# Substitutions at the interface of a nanobody with a mycobacterial oxidoreductase

The target was an oxidoreductase from the Mycobacteriaceae, possibly a single domain of the protein, and the binder was a 118-residue nanobody.

Target sequence: MEADATPESVPVEKLHSGDPITDCGQRYIVLESKALSDCVVLELESRVDHHLQVIEKSFPAGYQVDRAHHRIL

Starting nanobody: ELQLVESGGGLVQAGGSLTVSCAASGRSISDYTLGWSRQAPGKERELVAVIFGAGTTLYADTVKGRFTISRDNAKNTLYLQMNSLKPEDTAMYYCAAELYGDDVEEYWGQGTQVTVSG

The two are predicted to dock like this:
């Protein structure tokens, strides 16, 4: 129950909606994930400078991001 | 600092409906990811529903089609509409708020008891 958010490196194929991730120093929440044969398309929620954005990114299969442990999801 | 207070719990017959509310104070909820979790006696807390800042929702498989999460940013309040209630829905229901971006924040309420009989 502590706020220990030790992130783990995970491939994008293993991400689920609600996962808090970091990629290249930016924090996102995964909203949706679509696995294609050799890539994963993610819809991401970002809060840069307190401005909520929704963006879409495509990643090659096996691409690694850091996933934090969620305490409410 | 964000404070969360749940209300609206009670005793309801199986098949019935109930709305629980979570009133927030101290700060606006409009940018937060908000959620409901529940804990039955002797069980681990489980996620029930989430509404993200952008409005996308996520539900546990056990409640899909029966429960609806919503937010009213003008009233600074989160809701959970529970329909077709079953005895296995009996639990303490907690609301929570999270930010994950430039800031990382997490807040929980004290919970409201929902008891489904019959």
């Amino acid at each position: 129950m502590e706020a220990d958010a030790t992130p783990e490196s995970v491939p994008v194929e293993k991400l689920h909606s609600g996962d808090p991730i970091t990629d290249c120093g930016q924090r996102y929440i995964v909203l949706e994930s679509k696995a294609l044969s050799d890539c994963v398309v993610l819809e991401l929620e970002s809060r840069v400078d307190h401005h909520l954005q929704v963006i879409e990114k495509s990643f090659p299969a096996g691409y690694q991001v850091d996933r934090a442990h969620h305490r409410i999801l | 600092e964000l404070q969360l207070v749940e209300s609206g719990g009670g005793l309801v017959q199986a098949g019935g409906s109930l709305t629980v509310s979570c009133a927030a104070s101290g700060r606006s909820i409009s940018d937060y990811t908000l959620g409901w979790s529940r804990q039955a006696p002797g069980k681990e807390r489980e996620l029930v529903a989430v509404i993200f800042g952008a409005g996308t929702t996520l539900y546990a498989d056990t409640v899909k089609g029966r429960f609806t999460i919503s937010r009213d940013n003008a009233k600074n309040t989160l809701y959970l509409q529970m329909n077709s209630l079953k005895p296995e829905d009996t639990a303490m229901y907690y609301c929570a708020a999270e930010l994950y971006g430039d800031d990382v924040e997490e807040y929980w309420g004290q919970g409201t008891q929902v008891t489904v009989s019959g």

Residues were numbered sequentially along each chain, without an antibody numbering scheme. All structures and binding outcomes were computed predictions, and none was measured.

The target site combined nonpolar side chains on its strands (Pro20, Ile29, Leu31) and tail (Ile72, Leu73) with polar residues, notably Arg27, Glu45, Arg47, His50 and Arg71. Binder Phe52 in CDR2 and Tyr100 in CDR3 covered the nonpolar strand surface, while the CDR2 backbone hydrogen-bonded to target Glu45. Each design was compared with the baseline, the best design up to that point.

## Design 1: G53K/L99D/G101Y/E106S

With G53K/L99D/G101Y/E106S in place, the binder was predicted to underperform the starting nanobody. Binder Tyr101 gained contacts around target Glu45, but Lys53 brought a positive charge near target Arg47. Binder Asp99 gave up the leucine's packing on that arginine, and Ser106 lost the salt bridge to target Arg71. These costs may together have outweighed the gain.

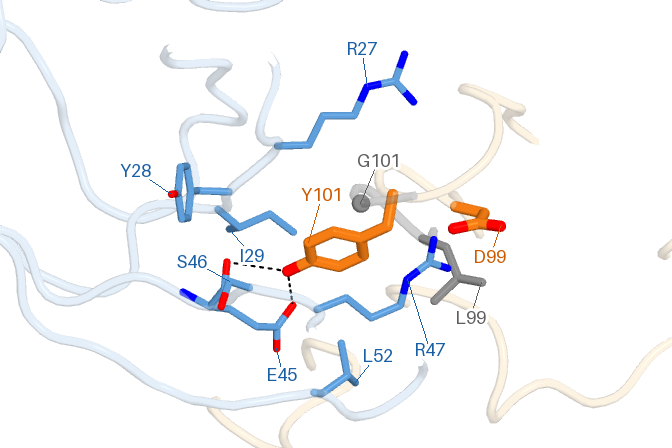
G101Y and L99D are shown with old side chains in gray, new ones in orange and target residues, including Arg27, Glu45 and Arg47, in blue. Throughout, dashed lines are the polar contacts of just the one model drawn; only those that persist from model to model count as bonds in the text.

## Design 2: L99F/Y100A/D103K/E106D

The L99F/Y100A/D103K/E106D variant was predicted to bind worse and could not be placed reliably on the target. Binder Tyr100 had lain against target Pro20, Arg27 and Ile29 and hydrogen-bonded to Thr22. Removing its ring was a plausible cause, although the other CDR3 substitutions could have contributed.

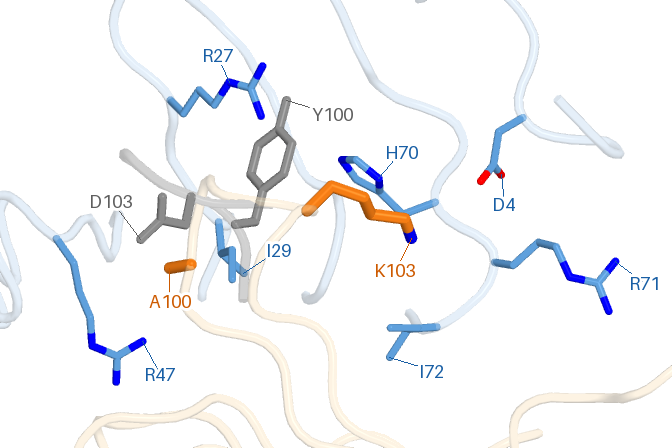
Y100A and D103K are shown with target Arg27, Ile29, Arg47 and His70.

## Design 3: E98V/L99D

After E98V/L99D, the complex was expected to form less readily, and its geometry was uncertain. Valine could not reproduce the hydrogen bond from binder Glu98 to target His70, and aspartate lacked the nonpolar surface that binder Leu99 had offered target Arg47.

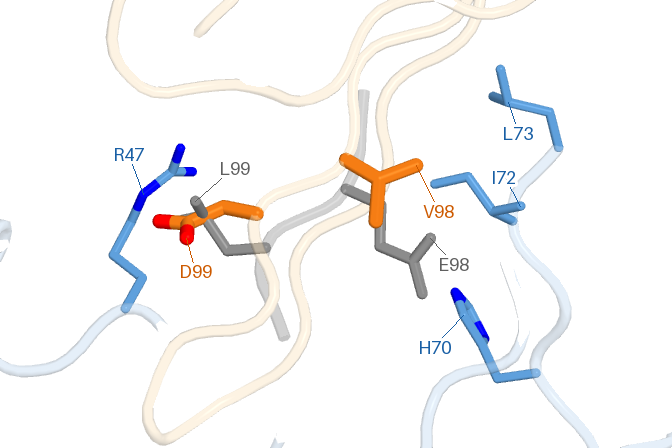
E98V and L99D are shown with target Arg47, His70 and Ile72.

## Design 4: G53A/D102P

With G53A/D102P in place, the binder roughly matched the baseline in predicted binding, and the pair was not retained. Binder Ala53 kept the backbone hydrogen bond to target Glu45 and reached target Leu52. Replacing binder Asp102 removed both a hydrogen bond to the backbone of target Asp49 and a like charge beside it, so gains and losses may have cancelled.

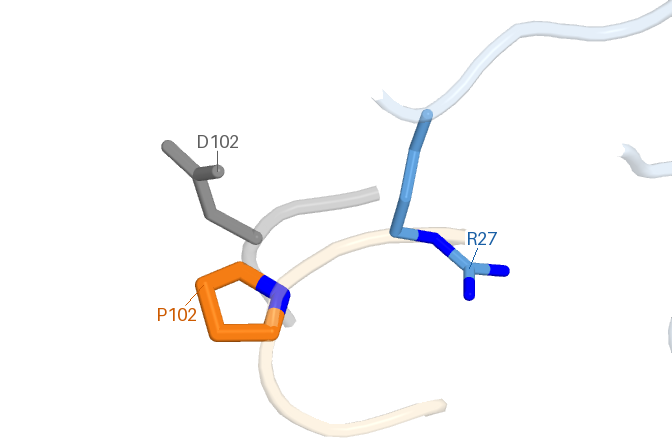
D102P is shown with target Arg27, the old binder laid onto the new pose.

## Design 5: V50M

The V50M variant was predicted to bind about as well as the baseline and was not kept. Binder Val50 in CDR2 had rested on target Leu73, which methionine only grazed, and binder Phe52 also lost contact with that leucine. Close packing there thus appeared dispensable, or was offset by a new contact between binder Val104 and target Arg71.

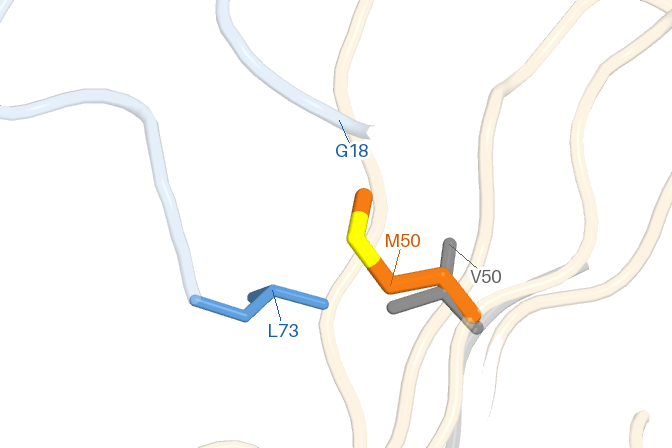
V50M is shown with target Gly18 and Leu73.

## Design 6: T33W/E106D

After T33W/E106D, the complex was expected to form less readily, and no dependable structure emerged. Tryptophan added bulk in CDR1, where binder Thr33 had only brushed the target, while aspartate shortened the side chain that had paired with target Arg71. Either could have been responsible.

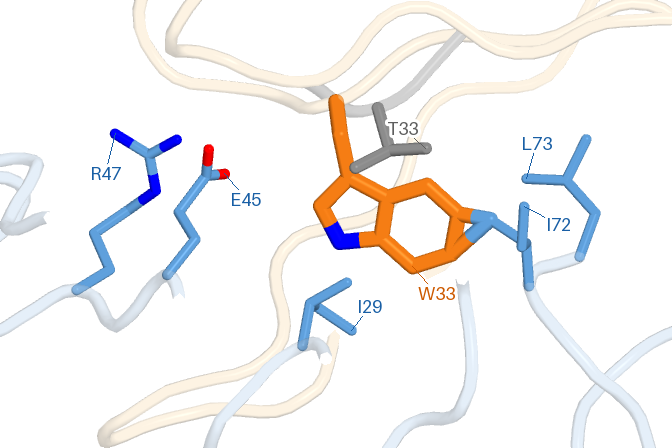
T33W is shown with target Ile29, Glu45, Arg47, Ile72 and Leu73.

## Design 7: T33W

With T33W alone, the binder was predicted to underperform the baseline, again without a reliable placement. The tryptophan was therefore sufficient for a loss. Binder Thr33 had lain at the edge of contact with target Ile29, Glu45, Arg47 and Ile72, in a space probably too small for an indole ring.

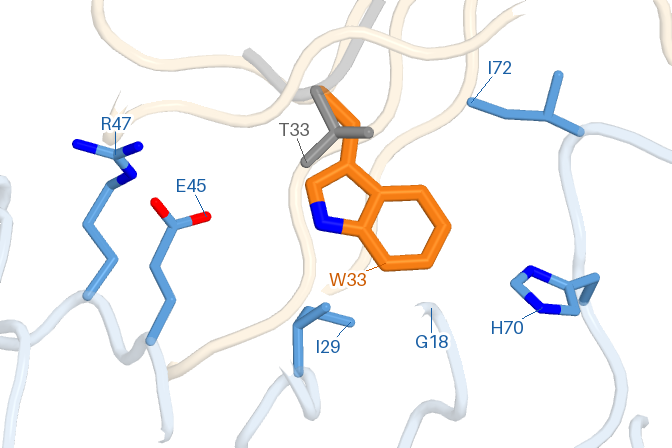
T33W is shown with target Gly18, Ile29, Glu45, Arg47, His70 and Ile72.

## Design 8: V50W/G101D

The V50W/G101D variant was predicted to bind worse, and its contacts could not be assigned. Tryptophan may have crowded target Leu73, where valine and methionine had both been accommodated. The effect of replacing binder Gly101, whose backbone had bonded to target Arg27, could not be separated from this.

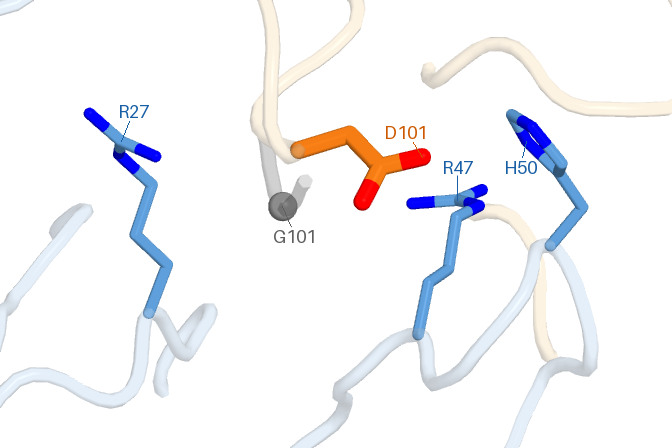
G101D is shown with target Arg27, Arg47 and His50.

## Design 9: G101E

After G101E, the complex was expected to form more readily, and this design became the baseline. Binder Glu101 preserved the backbone hydrogen bond to target Arg27 and added a salt bridge to target Arg47, while binder Asp102 paired with target Arg27. Matching these arginines with acidic groups probably outweighed the losses, which included the packing of binder Leu99 on target Arg47.

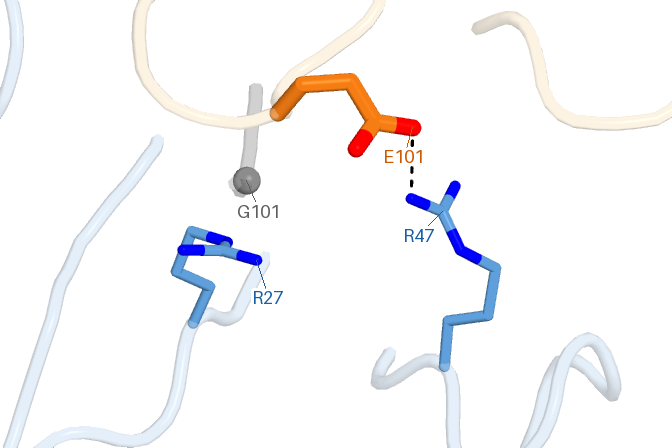
G101E is shown with target Arg27 and Arg47, the old binder laid onto the new pose.

## Design 10: D31T/F52L

With D31T/F52L in place, the binder was predicted to underperform the new baseline. At binder position 31, threonine exchanged a salt bridge to target Arg47 for a backbone hydrogen bond and touched target Leu52. At binder position 52, leucine still met target Ile29 and Leu31 but no longer Gly18 or Leu73, suggesting that it covered the patch less well than the ring.

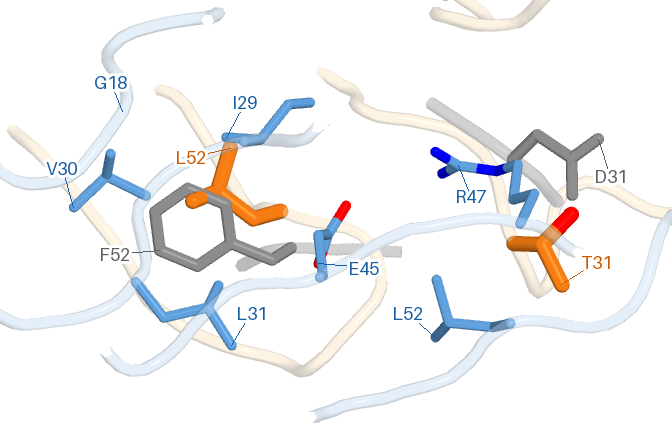
F52L and D31T are shown with target Gly18, Ile29, Leu31, Arg47 and Leu52.

## Design 11: F52L/L99Y

The F52L/L99Y variant was predicted to bind far worse. Binder Tyr99 leaned on target Arg47 and hydrogen-bonded to target His50, but binder Leu52 again missed target Gly18 and Leu73. Binder Glu98 also lost its bond to the backbone of target Arg71, so the penalty may have had several sources.

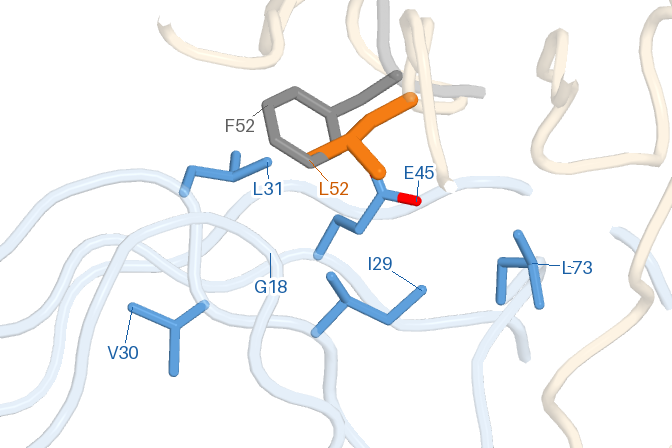
F52L is shown with target Gly18, Ile29, Leu31 and Leu73.

## Design 12: L99Y

After L99Y alone, the complex was expected to form less readily. Tyrosine engaged target Arg47 more closely than leucine had, but binder Glu101 lost its salt bridge to that arginine, and Glu98 its bond to target Arg71. Binder Tyr99 and Glu101 may have competed for one partner. The loss was smaller than in design 11, implying that F52L had carried its own cost.

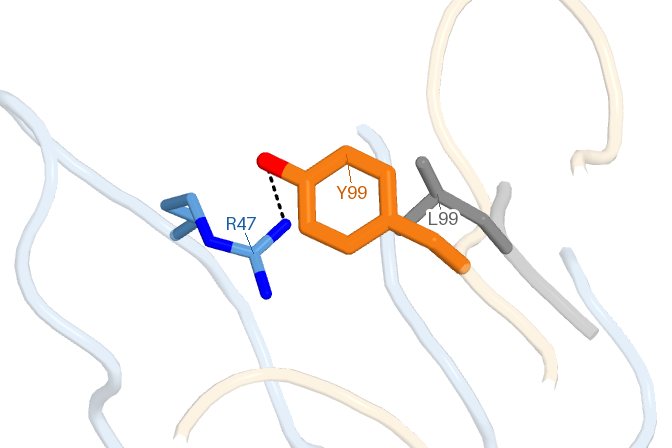
L99Y is shown with target Arg47.

## Design 13: A54F/E106Y

With A54F/E106Y in place, the binder was predicted to fall far below the baseline, and its position was unresolved. Phenylalanine may have disturbed the close approach of binder Ala54 to target Glu45, while tyrosine could not maintain the salt bridge from binder Glu106 to target Arg71.

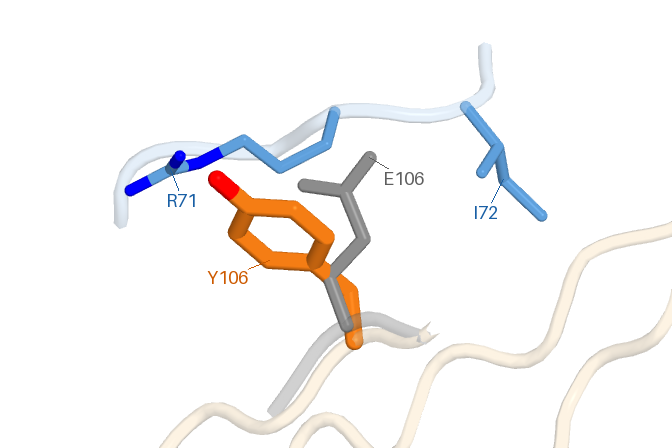
E106Y is shown with target Arg71 and Ile72, the variant laid onto the earlier design's pose.

## Design 14: F52Y/G53A/Y100F/E101G

The F52Y/G53A/Y100F/E101G variant was predicted to bind far worse. Lacking a hydroxyl, binder Phe100 lost the hydrogen bond to target Thr22, and it also withdrew from target Ile21 and Ile29. Binder Gly101 gave up the bonds to target Arg27 and Arg47, and binder Tyr52 missed target Leu73. No single substitution could be blamed.

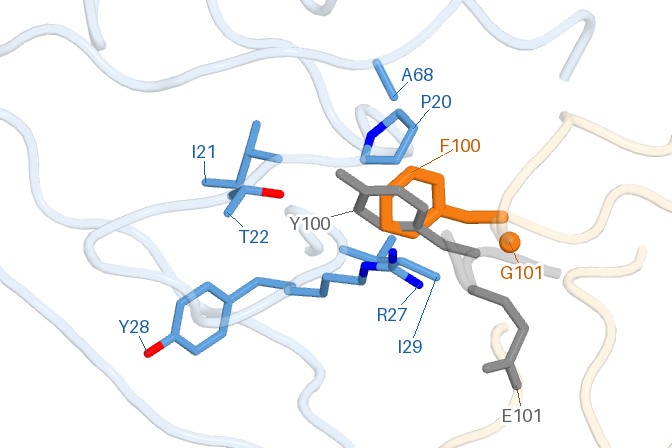
Y100F and E101G are shown with target Pro20, Ile21, Thr22, Arg27 and Ile29.

## Design 15: A54L/E98D

After A54L/E98D, the complex was expected to form far less readily. Binder Leu54 gained packing on target Leu52, Gln53 and Val54, and the shorter binder Asp98 traded hydrogen bonds to the target backbone for a salt bridge with target Arg71. Binder Tyr100, however, lost its contacts with target Ile21, Thr22 and Arg27, which may have mattered more than the local gains.

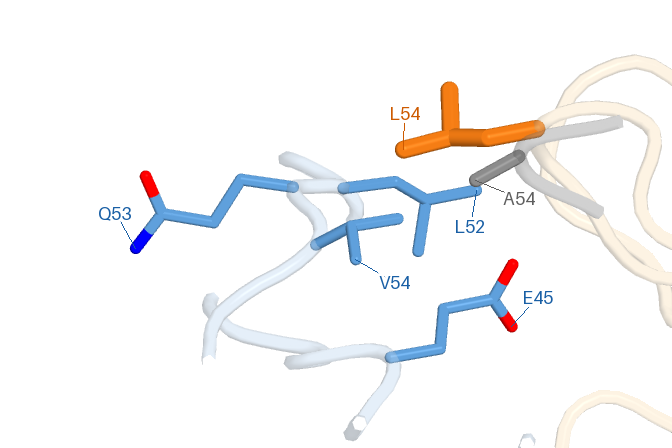
A54L is shown with target Glu45, Leu52, Gln53 and Val54.

## Design 16: D31E/E106W

With D31E/E106W in place, the binder was predicted to outperform the baseline, and both substitutions were carried forward alongside G101E. The longer binder Glu31 kept the salt bridge to target Arg47 and reached target His50 with a hydrogen bond. Binder Trp106 lay against target Arg71 without the former salt bridge, which was evidently not essential. Either substitution could have supplied the gain.

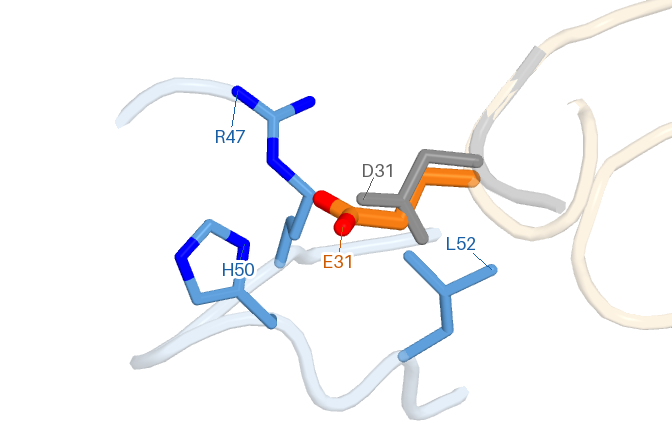
D31E is shown with target Arg47, His50 and Leu52.

## Design 17: E31T/F52L

The E31T/F52L variant was predicted to bind far worse and yielded no trustworthy complex. It removed the charge that binder Glu31 had presented to target Arg47, together with the ring covering target Gly18, Ile29 and Leu31. The result agreed with the earlier F52L designs without isolating that substitution.

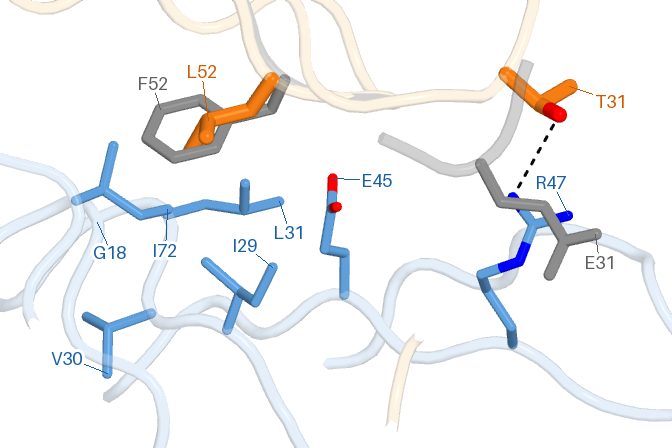
F52L and E31T are shown with target Gly18, Ile29, Leu31 and Arg47.

## Design 18: L34M/A54F

After L34M/A54F, the complex was expected to form far less readily and could not be modelled with confidence. Binder Leu34 had made no consistent target contact, so bulk at binder position 54, beside target Glu45, was the likelier cause. An effect of methionine within the nanobody remained possible.

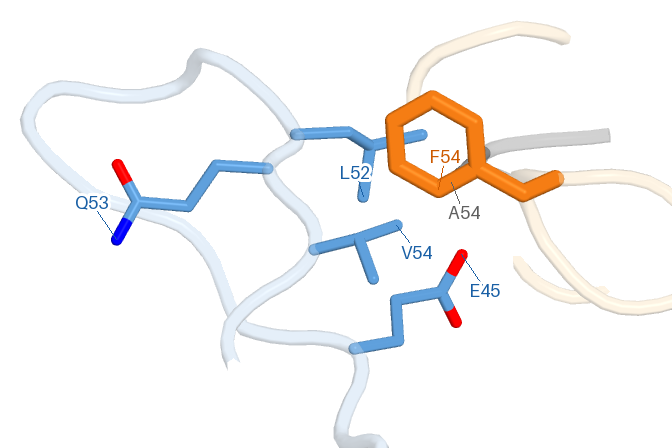
A54F is shown with target Glu45, Leu52, Gln53 and Val54.

## Design 19: E31T/L99Y/E101G/W106E

With E31T/L99Y/E101G/W106E in place, the binder was predicted to outperform the baseline and replaced it. Binder Thr31 gave up the salt bridge but hydrogen-bonded to target Arg47 and His50 and lay against His50, His51 and Leu52. Binder Tyr99 packed against target Arg47 and His50 and bonded to the histidine's backbone, while the binder's own Arg27 and Tyr32 also met that histidine. Binder Gly101 kept its backbone bond to target Arg27, whereas binder Glu106 only skimmed target Arg71. Tyrosine may have fared better here because it no longer competed with binder Glu101, although the substitutions were not separated.

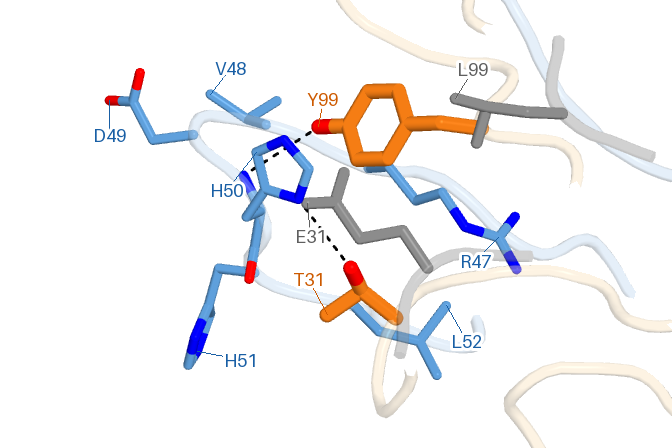
E31T and L99Y are shown with target Arg47, His50, His51 and Leu52.

## The resulting nanobody: D31T/L99Y

Design 19 was the best overall, with a confidently modelled interface and far better predicted binding than the starting nanobody. Because binder positions 101 and 106 had reverted, it differed from the start only by D31T/L99Y.

Final sequence: ELQLVESGGGLVQAGGSLTVSCAASGRSISTYTLGWSRQAPGKERELVAVIFGAGTTLYADTVKGRFTISRDNAKNTLYLQMNSLKPEDTAMYYCAAEYYGDDVEEYWGQGTQVTVSG

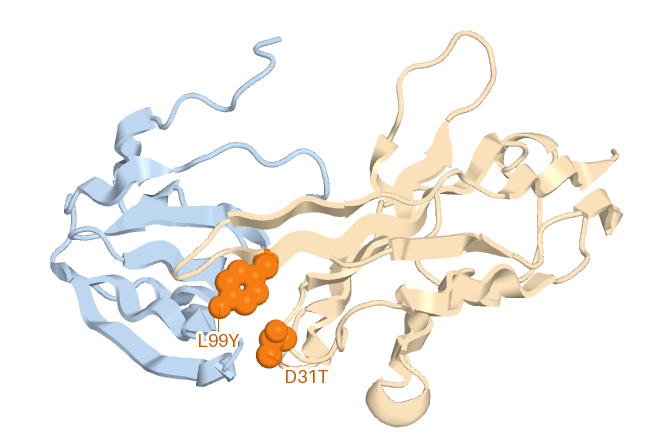
The final complex is shown with the target in pale blue, the binder in pale orange and the D31T and L99Y side chains as orange spheres.

## What the predictions favored

The predictions favored aromatic residues over the target's nonpolar strands: binder Phe52 on target Gly18, Ile29 and Leu31, and binder Tyr100 on target Pro20, Arg27 and Ile29, with a hydrogen bond to Thr22. Small residues at binder positions 53 and 54 suited the backbone approach to target Glu45, and binder Glu98 suited the tail around target His70 and Ile72.

The predicted gains were associated with target Arg47 and His50. These could be engaged by glutamates at binder positions 31 and 101 or, in the best design, by binder Thr31 and Tyr99 with glycine at 101. The arrangements appeared to be alternatives, since Tyr99 was unfavorable alongside Glu101. A salt bridge from binder position 106 was not required.

The predictions argued against tryptophan at binder position 33 and leucine at 52. Less directly, because the evidence came from combined substitutions, they also disfavored large side chains at 54, tryptophan at 50, aspartate at 99, and replacement of binder Glu98 or Tyr100.